A loop tryptophan, met by aromatic side chains from both antibody chains, marks the binding site on the target, a bacterial MbtH-like domain-containing protein. All structures and binding effects here are computed, and none has been tested experimentally.

Target sequence: MDENTRYQVLRNDEDQYSLWPADVDVPAGWQAVGKEGTEAECSAYVDEVWTDMRPRSLRERMENAEA

Starting antibody Fv: VH: QVQLQQSGAELARPGASVKLSCKASGYDISVALIQWLKQRPGQGLEWIGAIRLSSGKPKFTQKFKDKATLTADKSSTTAYMQLSSLASEDSAVYYCARHTYSFNGIDYWGQGTTLTVSS VL: QAVVTQESALTTSPGETVTLTCRSSTGAVPSSYFANWVQEKPDHLFTGLIGGFFIRIPGVPARFSGSLIGDKAALIITGAQTEDEAIYFCALWLSNHSVFGGGTKLTVL

The two are predicted to dock like this:
């Protein structure tokens, strides 16, 4: 439980985001986006970039059904 | 030891407003959001909105955007939810809960605040 | 608006393995998608169990695990105990926030 643990930001195939320890193998289905830092720094980044939290497949289905 | 301590039970008249509080302790408030949820008797949970204590920026569902106002006091690490124009359907237990992006989970919950709206 | 569907009730016995499921009205839960599982005990005592990546939240007993089974998220209780009698909620990341299911009442007899 280290408050100074470095995190990286991951994005999945549905354009959803999460934090992951920087020194732990990235789980299947997720890719690093290139942002690393403290938990607070990475959390602030995610809060800024993840504005539509719907899974991408849901977002696309709703957009294709427009009007 | 993460703790969320909610304010006490409220009794209100229709048309009034009430302000509920949720004091967070035991963690770095810049890593997490505080979510607010509503549970009516015998029903499941409804998500109202969320707020990051460190920034004070709230999020709402469409249903609650005109009913609830979320604010935060960073210095006291306390989140607030004001419910306005109270009606009988607002009678419920209201919870605050912590959400972190580090595991995208709702891990720690307050004890709940019971609101009773009676005429 | 997406709806999250769970079994309304399940019954099991001490020592048995029970699986609770969670489905989105918008279709299958992709393998990279994740659910949150929350336990409600009497007197509105809520405790988080499983977060994203199917990670057991610290302090939660090892008999609780999260999984993806087919097109649904699942909570698996391996070796159920009488104190596991509770209501279990699933929450999925839908519609710009977590959407909760209606809950599954688990009875342990």
């Amino acid at each position: 439980m280290d408050e100074n643990t470095r995190y990286q930001v991951l994005r999945n195939d549905e354009d959803q985001y999460s934090l992951w320890p920087a020194d732990v193998d990235v789980p299947a289905g997720w890719q690093a986006v290139g942002k690393e830092g403290t938990e607070a720094e990475c959390s602030a980044y995610v809060d800024e970039v993840w504005t539509d939290m719907r899974p991408r497949s849901l977002r696309e289905r709703m957009e294709n059904a427009e009007a | 030891q993460v703790q969320l301590q909610q304010s006490g039970a409220e009794l209100a008249r229709p048309g009034a407003s009430v302000k509920l509080s949720c004091k967070a302790s035991g963690y770095d408030i810049s890593v997490a959001l505080i979510q607010w949820l509503k549970q009516r008797p015998g029903q499941g949970l409804e998500w109202i909105g969320a707020i990051r204590l460190s920034s004070g920026k709230p999020k709402f569902t469409q249903k609650f955007k005109d009913k609830a106002t979320l604010t935060a006091d960073k210095s006291s690490t306390t989140a607030y939810m004001q419910l306005s124009s109270l009606a009988s359907e607002d009678s419920a237990v209201y919870y605050c809960a912590r959400h972190t992006y580090s595991f995208n989970g709702i891990d720690y919950w307050g004890q709940g605040t019971t609101l009773t709206v009676s005429s | 608006q997406a709806v999250v569907t769970q079994e309304s009730a399940l019954t099991t016995s001490p020592g048995e393995t029970v699986t609770l499921t969670c489905r989105s009205s918008t279709g299958a839960v992709p393998s990279s998608y994740f659910a949150n599982w929350v336990q409600e005990k009497p007197d509105h005592l809520f405790t988080g169990l499983i977060g994203g990546f199917f990670i057991r939240i610290p302090g939660v007993p090892a008999r609780f695990s999260g999984s993806l089974i087919g097109d649904k998220a699942a909570l698996i209780i391996t070796g159920a105990q009488t104190e596991d009698e509770a209501i279990y909620f699933c929450a999925l990341w839908l519609s710009n926030h977590s959407v909760f299911g209606g809950g599954t009442k688990l009875t342990v007899l």

Binder residues are labelled HC (heavy chain) or LC (light chain), and unlabelled residues belong to the target. Numbering runs sequentially along each chain.

## Round 1

HC Y101H + LC T26P greatly worsens predicted affinity. In the parent sequence, HC Y101 in CDR-H3 makes backbone hydrogen bonds to strand residues S18 and L19, rests against S43, V46 and W50, and hydrogen-bonds to D47. LC T26 in CDR-L1 contacts L58 and R61. The mutant cannot be placed reliably on the target, and the two mutations' effects cannot be separated.

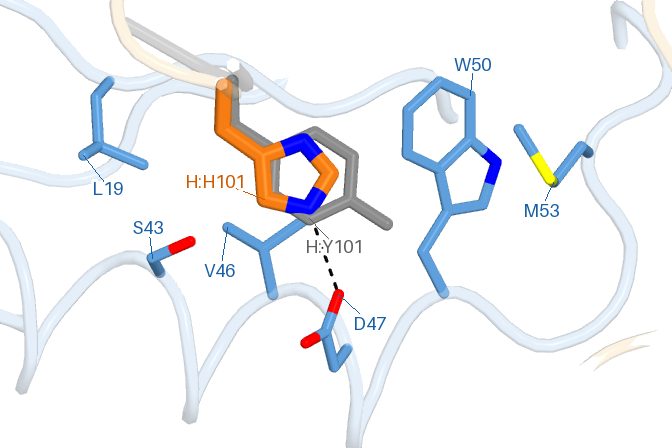
HC Y101H near L19, D47 and W50, with the old side chain gray, the new one orange and target residues blue. Here and below, any dashes link polar atoms that lie close in one sampled model; the text goes by what most predictions agree on, which may be fewer bonds.

## Round 2

If LC P30N is made, the antibody is predicted to bind better. Neither residue at this CDR-L1 position holds a lasting target contact, but LC S32 gains a backbone hydrogen bond to Q16 and LC N96 meets M53. Removing proline may let the loop settle more favorably. The mutation enters the parent sequence.

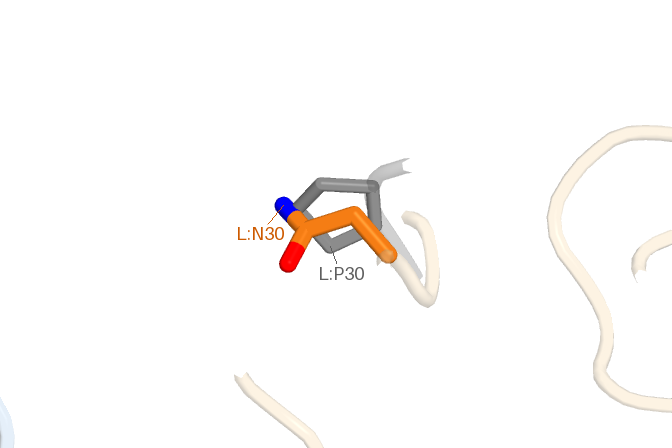
LC P30N, with the old binder laid onto the new pose and no target residue nearby.

## Round 3

With HC L33W + HC S102L, predicted binding moves upward. In CDR-H3, HC L102 trades serine's hydrogen bond to E39 for packing against L19 while retaining Y7, suggesting that this patch suits a nonpolar side chain. In CDR-H1, HC W33 grazes D47 and M53, which leucine did not engage. HC F103 gains contacts with S18 and W20, and HC Y101 with M53, while HC N104 loses its bond to S18. Both mutations are kept, their separate contributions unknown.

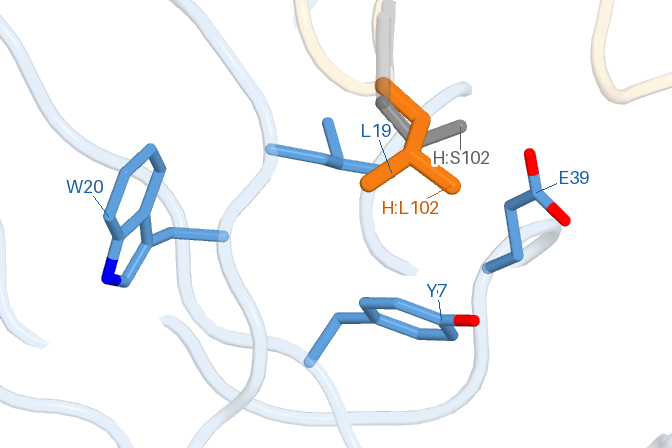
HC S102L with Y7, L19, W20 and E39.

## Round 4

LC F53M + LC S95G disfavors binding in the model. The CDR-L2 ring of LC F53 lies against S18, W20, P27 and W30, and methionine holds none of them. LC G95 skims the target as serine did, but its CDR-L3 neighbors LC W93 and LC N96 lose packing against W50 and M53, respectively. Either the missing ring or a looser loop could be responsible.

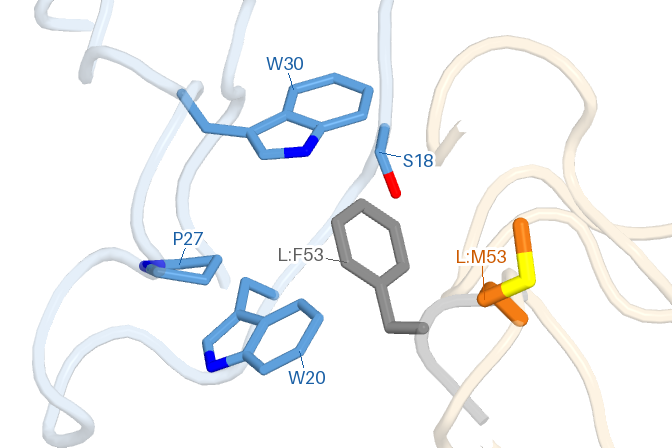
LC F53M with S18, W20, P27 and W30.

## Round 5

LC H97Y worsens predicted affinity. Neither side chain at this CDR-L3 position engages the target, yet HC Y101 loses M53, and hydrogen bonds from HC F103 to S18 and LC S31 to W30 disappear. Despite some new contacts elsewhere, the larger ring may disturb neighboring loops.

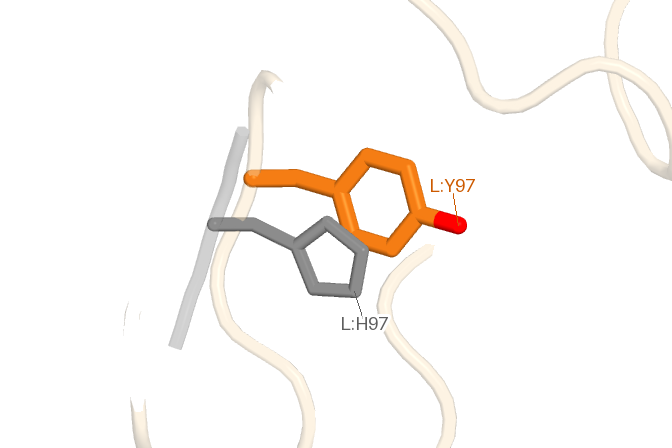
LC H97Y, with no target residue close enough to draw.

## Round 6

If LC S31T + LC N96I is made, the antibody is expected to bind about equally well. Threonine keeps a hydroxyl in CDR-L1 and the hydrogen bond to W30, while isoleucine lies against M53 as asparagine did. The parent sequence is unchanged.

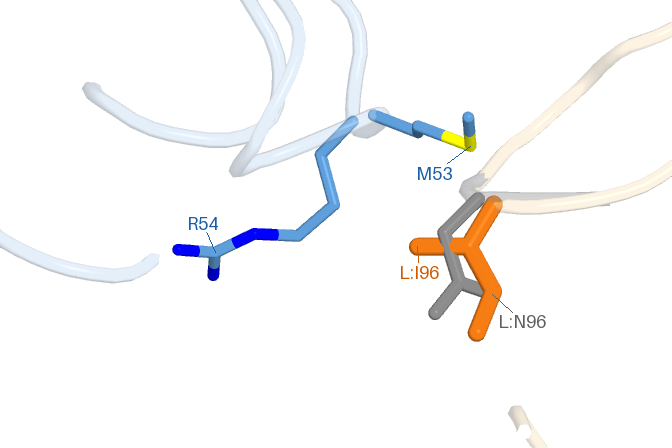
LC N96I with M53 and R54.

## Round 7

With HC Y101F + LC S32N, predicted binding moves sharply downward. Phenylalanine keeps the backbone bonds but lacks the hydroxyl that bonds to D47, and packing against W50 and M53 is also lost. These losses plausibly contribute, and a new hydrogen bond from LC N32 to N12 does not rescue the pair.

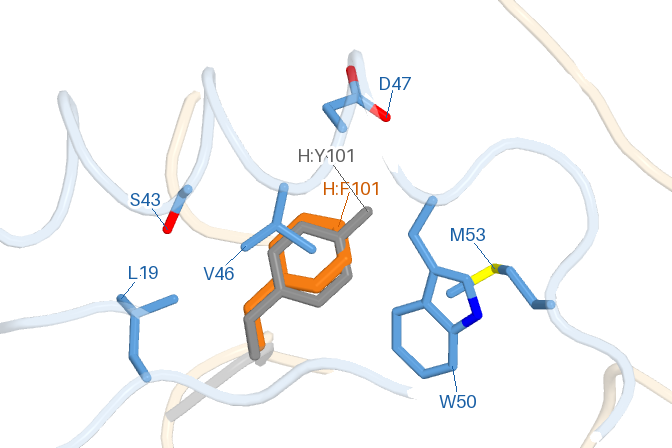
HC Y101F with V46, D47, W50 and M53.

## Round 8

HC S30D + LC S31F is predicted to disfavor binding. HC D30 in CDR-H1 sits more firmly against A40, but LC F31 cannot make serine's hydrogen bond and only brushes W30. HC F103 also loses S18, W20 and P21, so part of the cost may arise in CDR-H3.

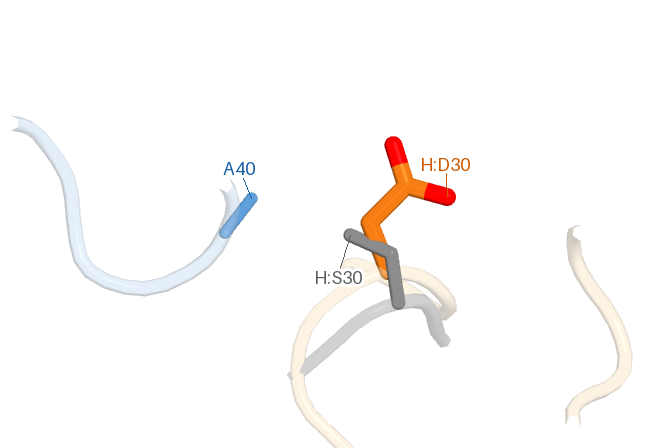
HC S30D beside A40.

## Round 9

LC F53M + LC N96R worsens computed affinity. Methionine again gives up the ring's contacts. LC R96 exchanges packing against M53 for a salt bridge to D52, but brings its positive charge near R54. That repulsion may matter, as may the loss of HC Y101's backbone bonds to S18 and L19.

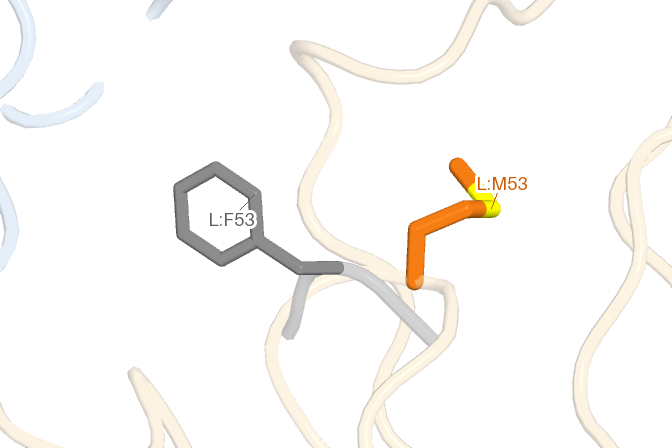
LC F53M, with the old binder overlaid on the new pose and no target residue in range.

## Round 10

If LC L94F is made, the antibody is predicted to bind worse. Leucine lightly touches P55 and L58, whereas phenylalanine finds no stable partner. Adjacent LC W93 loses its packing against W50 and its hydrogen bond to the M53 backbone, suggesting that the added bulk unsettles CDR-L3.

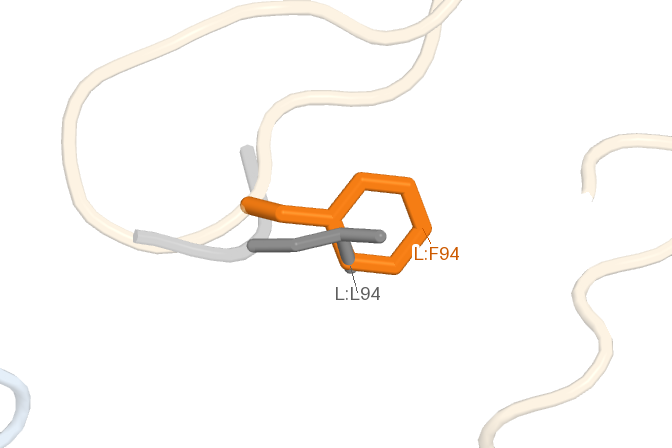
LC L94F, with no target residue nearby.

## Round 11

With HC Y101R + HC F103I, predicted binding falls steeply. HC R101 forms a salt bridge with D47 but loses tyrosine's backbone bonds and its packing against W50 and M53. HC I103 gives up S18, W20 and P21. Charge pairing appears unable to replace what the two aromatic residues supply.

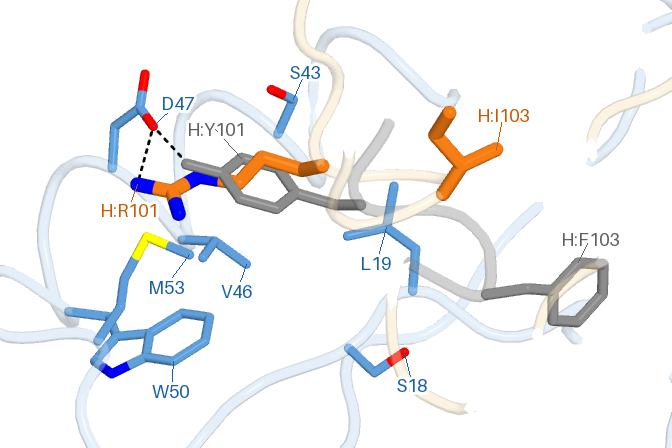
HC Y101R + HC F103I with S18, L19, D47 and W50.

## Round 12

HC V31T + HC Y101W disfavors modelled binding. HC T31 in CDR-H1 still lies against helix residues E39 and A40, and tryptophan reproduces tyrosine's contacts, including the hydrogen bond to D47. The contacts do not explain the decline.

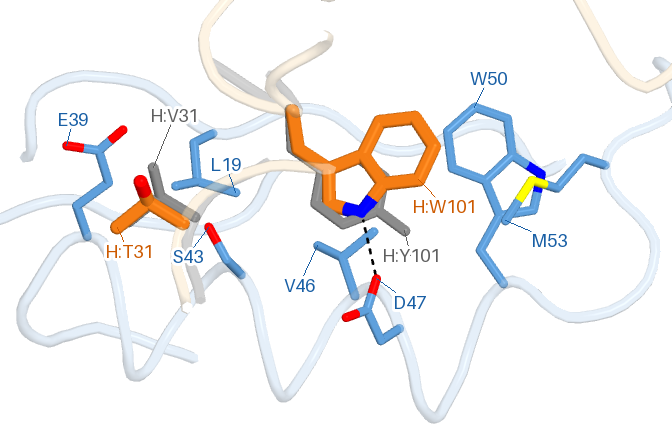
HC V31T + HC Y101W with E39, A40, D47 and W50.

## Round 13

LC S31R + LC N96D roughly maintains predicted affinity. LC R31 loses the hydrogen bond to W30 and just reaches A28, while LC D96 stays against M53. That hydrogen bond seems dispensable here. The parent sequence stands.

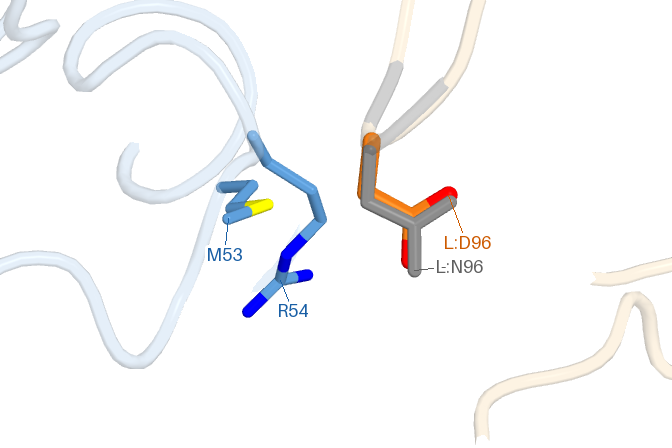
LC N96D with M53 and R54.

## Round 14

If HC Y101F is made alone, the antibody is predicted to bind worse. The hydrogen bonds to D47, S18 and L19 disappear, along with packing against W50 and M53, although HC K57 gains a salt bridge to D47. Only a hydroxyl is removed, so it probably helps seat the whole residue. The larger drop in round 7 suggests that LC S32N adds a cost there.

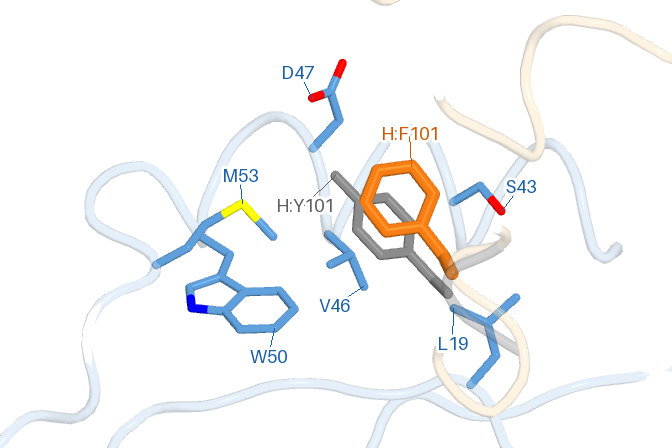
HC Y101F with L19, S43, V46 and D47.

## Round 15

With LC F34I + LC F53M, predicted binding moves upward. LC I34 in CDR-L1 keeps Q16 and W30 but releases W50, and LC M53 again has no lasting contact. Hydrogen bonding shifts from S18 to L19 for HC F103, and from W30 to the A28 backbone for LC S31, while HC W33 settles against M53. LC F53M fares worse with its other partners, so the gain may come from LC F34I or from the pairing, perhaps by making room for these adjustments. Both mutations join the parent sequence.

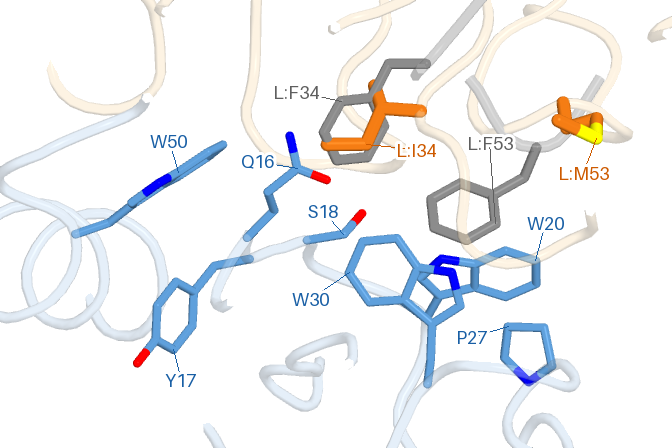
LC F34I + LC F53M with Q16, W20, W30 and W50.

## Round 16

HC F103I is predicted to disfavor binding. Isoleucine loses phenylalanine's packing against W20 and P21 and its backbone bond to L19. The binder shifts on the target, and HC Y101 loses its bond to S18. A flat ring probably braces CDR-H3 against the strand better than a branched side chain does.

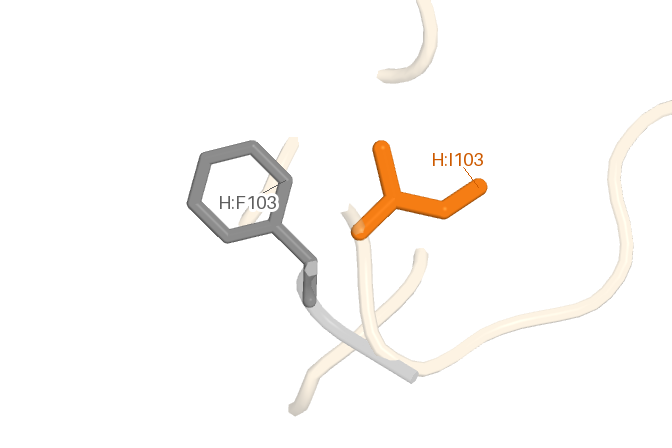
HC F103I, with the old binder laid onto the new pose and no target residue in range.

## Final design

The best design carries HC L33W + HC S102L + LC P30N + LC F34I + LC F53M and is predicted to bind far better than the starting antibody.

Final sequence: VH: QVQLQQSGAELARPGASVKLSCKASGYDISVAWIQWLKQRPGQGLEWIGAIRLSSGKPKFTQKFKDKATLTADKSSTTAYMQLSSLASEDSAVYYCARHTYLFNGIDYWGQGTTLTVSS VL: QAVVTQESALTTSPGETVTLTCRSSTGAVNSSYIANWVQEKPDHLFTGLIGGMFIRIPGVPARFSGSLIGDKAALIITGAQTEDEAIYFCALWLSNHSVFGGGTKLTVL

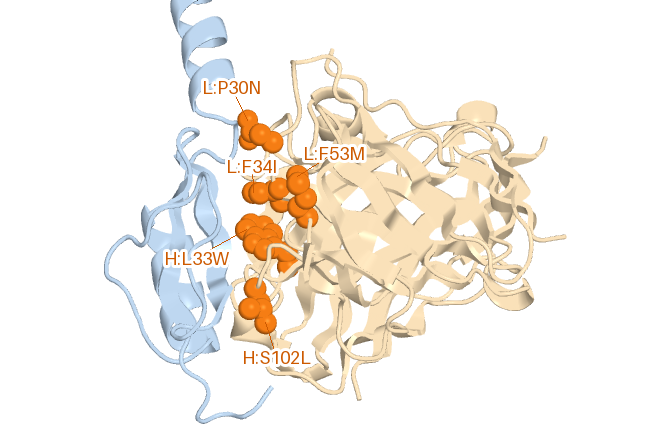
The final complex, with the target pale blue, the binder pale orange and mutated side chains as orange spheres.

The predictions favor an interface built around CDR-H3: tyrosine at HC 101 linking the S18–L19 strand to D47 and W50, leucine at HC 102 against Y7 and L19, and phenylalanine at HC 103 over W20 and P21. Around this core, HC R52 pairs with D47, HC W33 meets M53, and LC W93 covers W50 and M53. They also favor asparagine over proline at LC 30, and isoleucine at LC 34 together with methionine at LC 53.

LC 31 tolerates threonine or arginine, and LC 96 isoleucine or aspartate, in the pairs tried. The models argue against replacing HC Y101 or HC F103, and against bulkier aromatic residues at LC 94 or LC 97.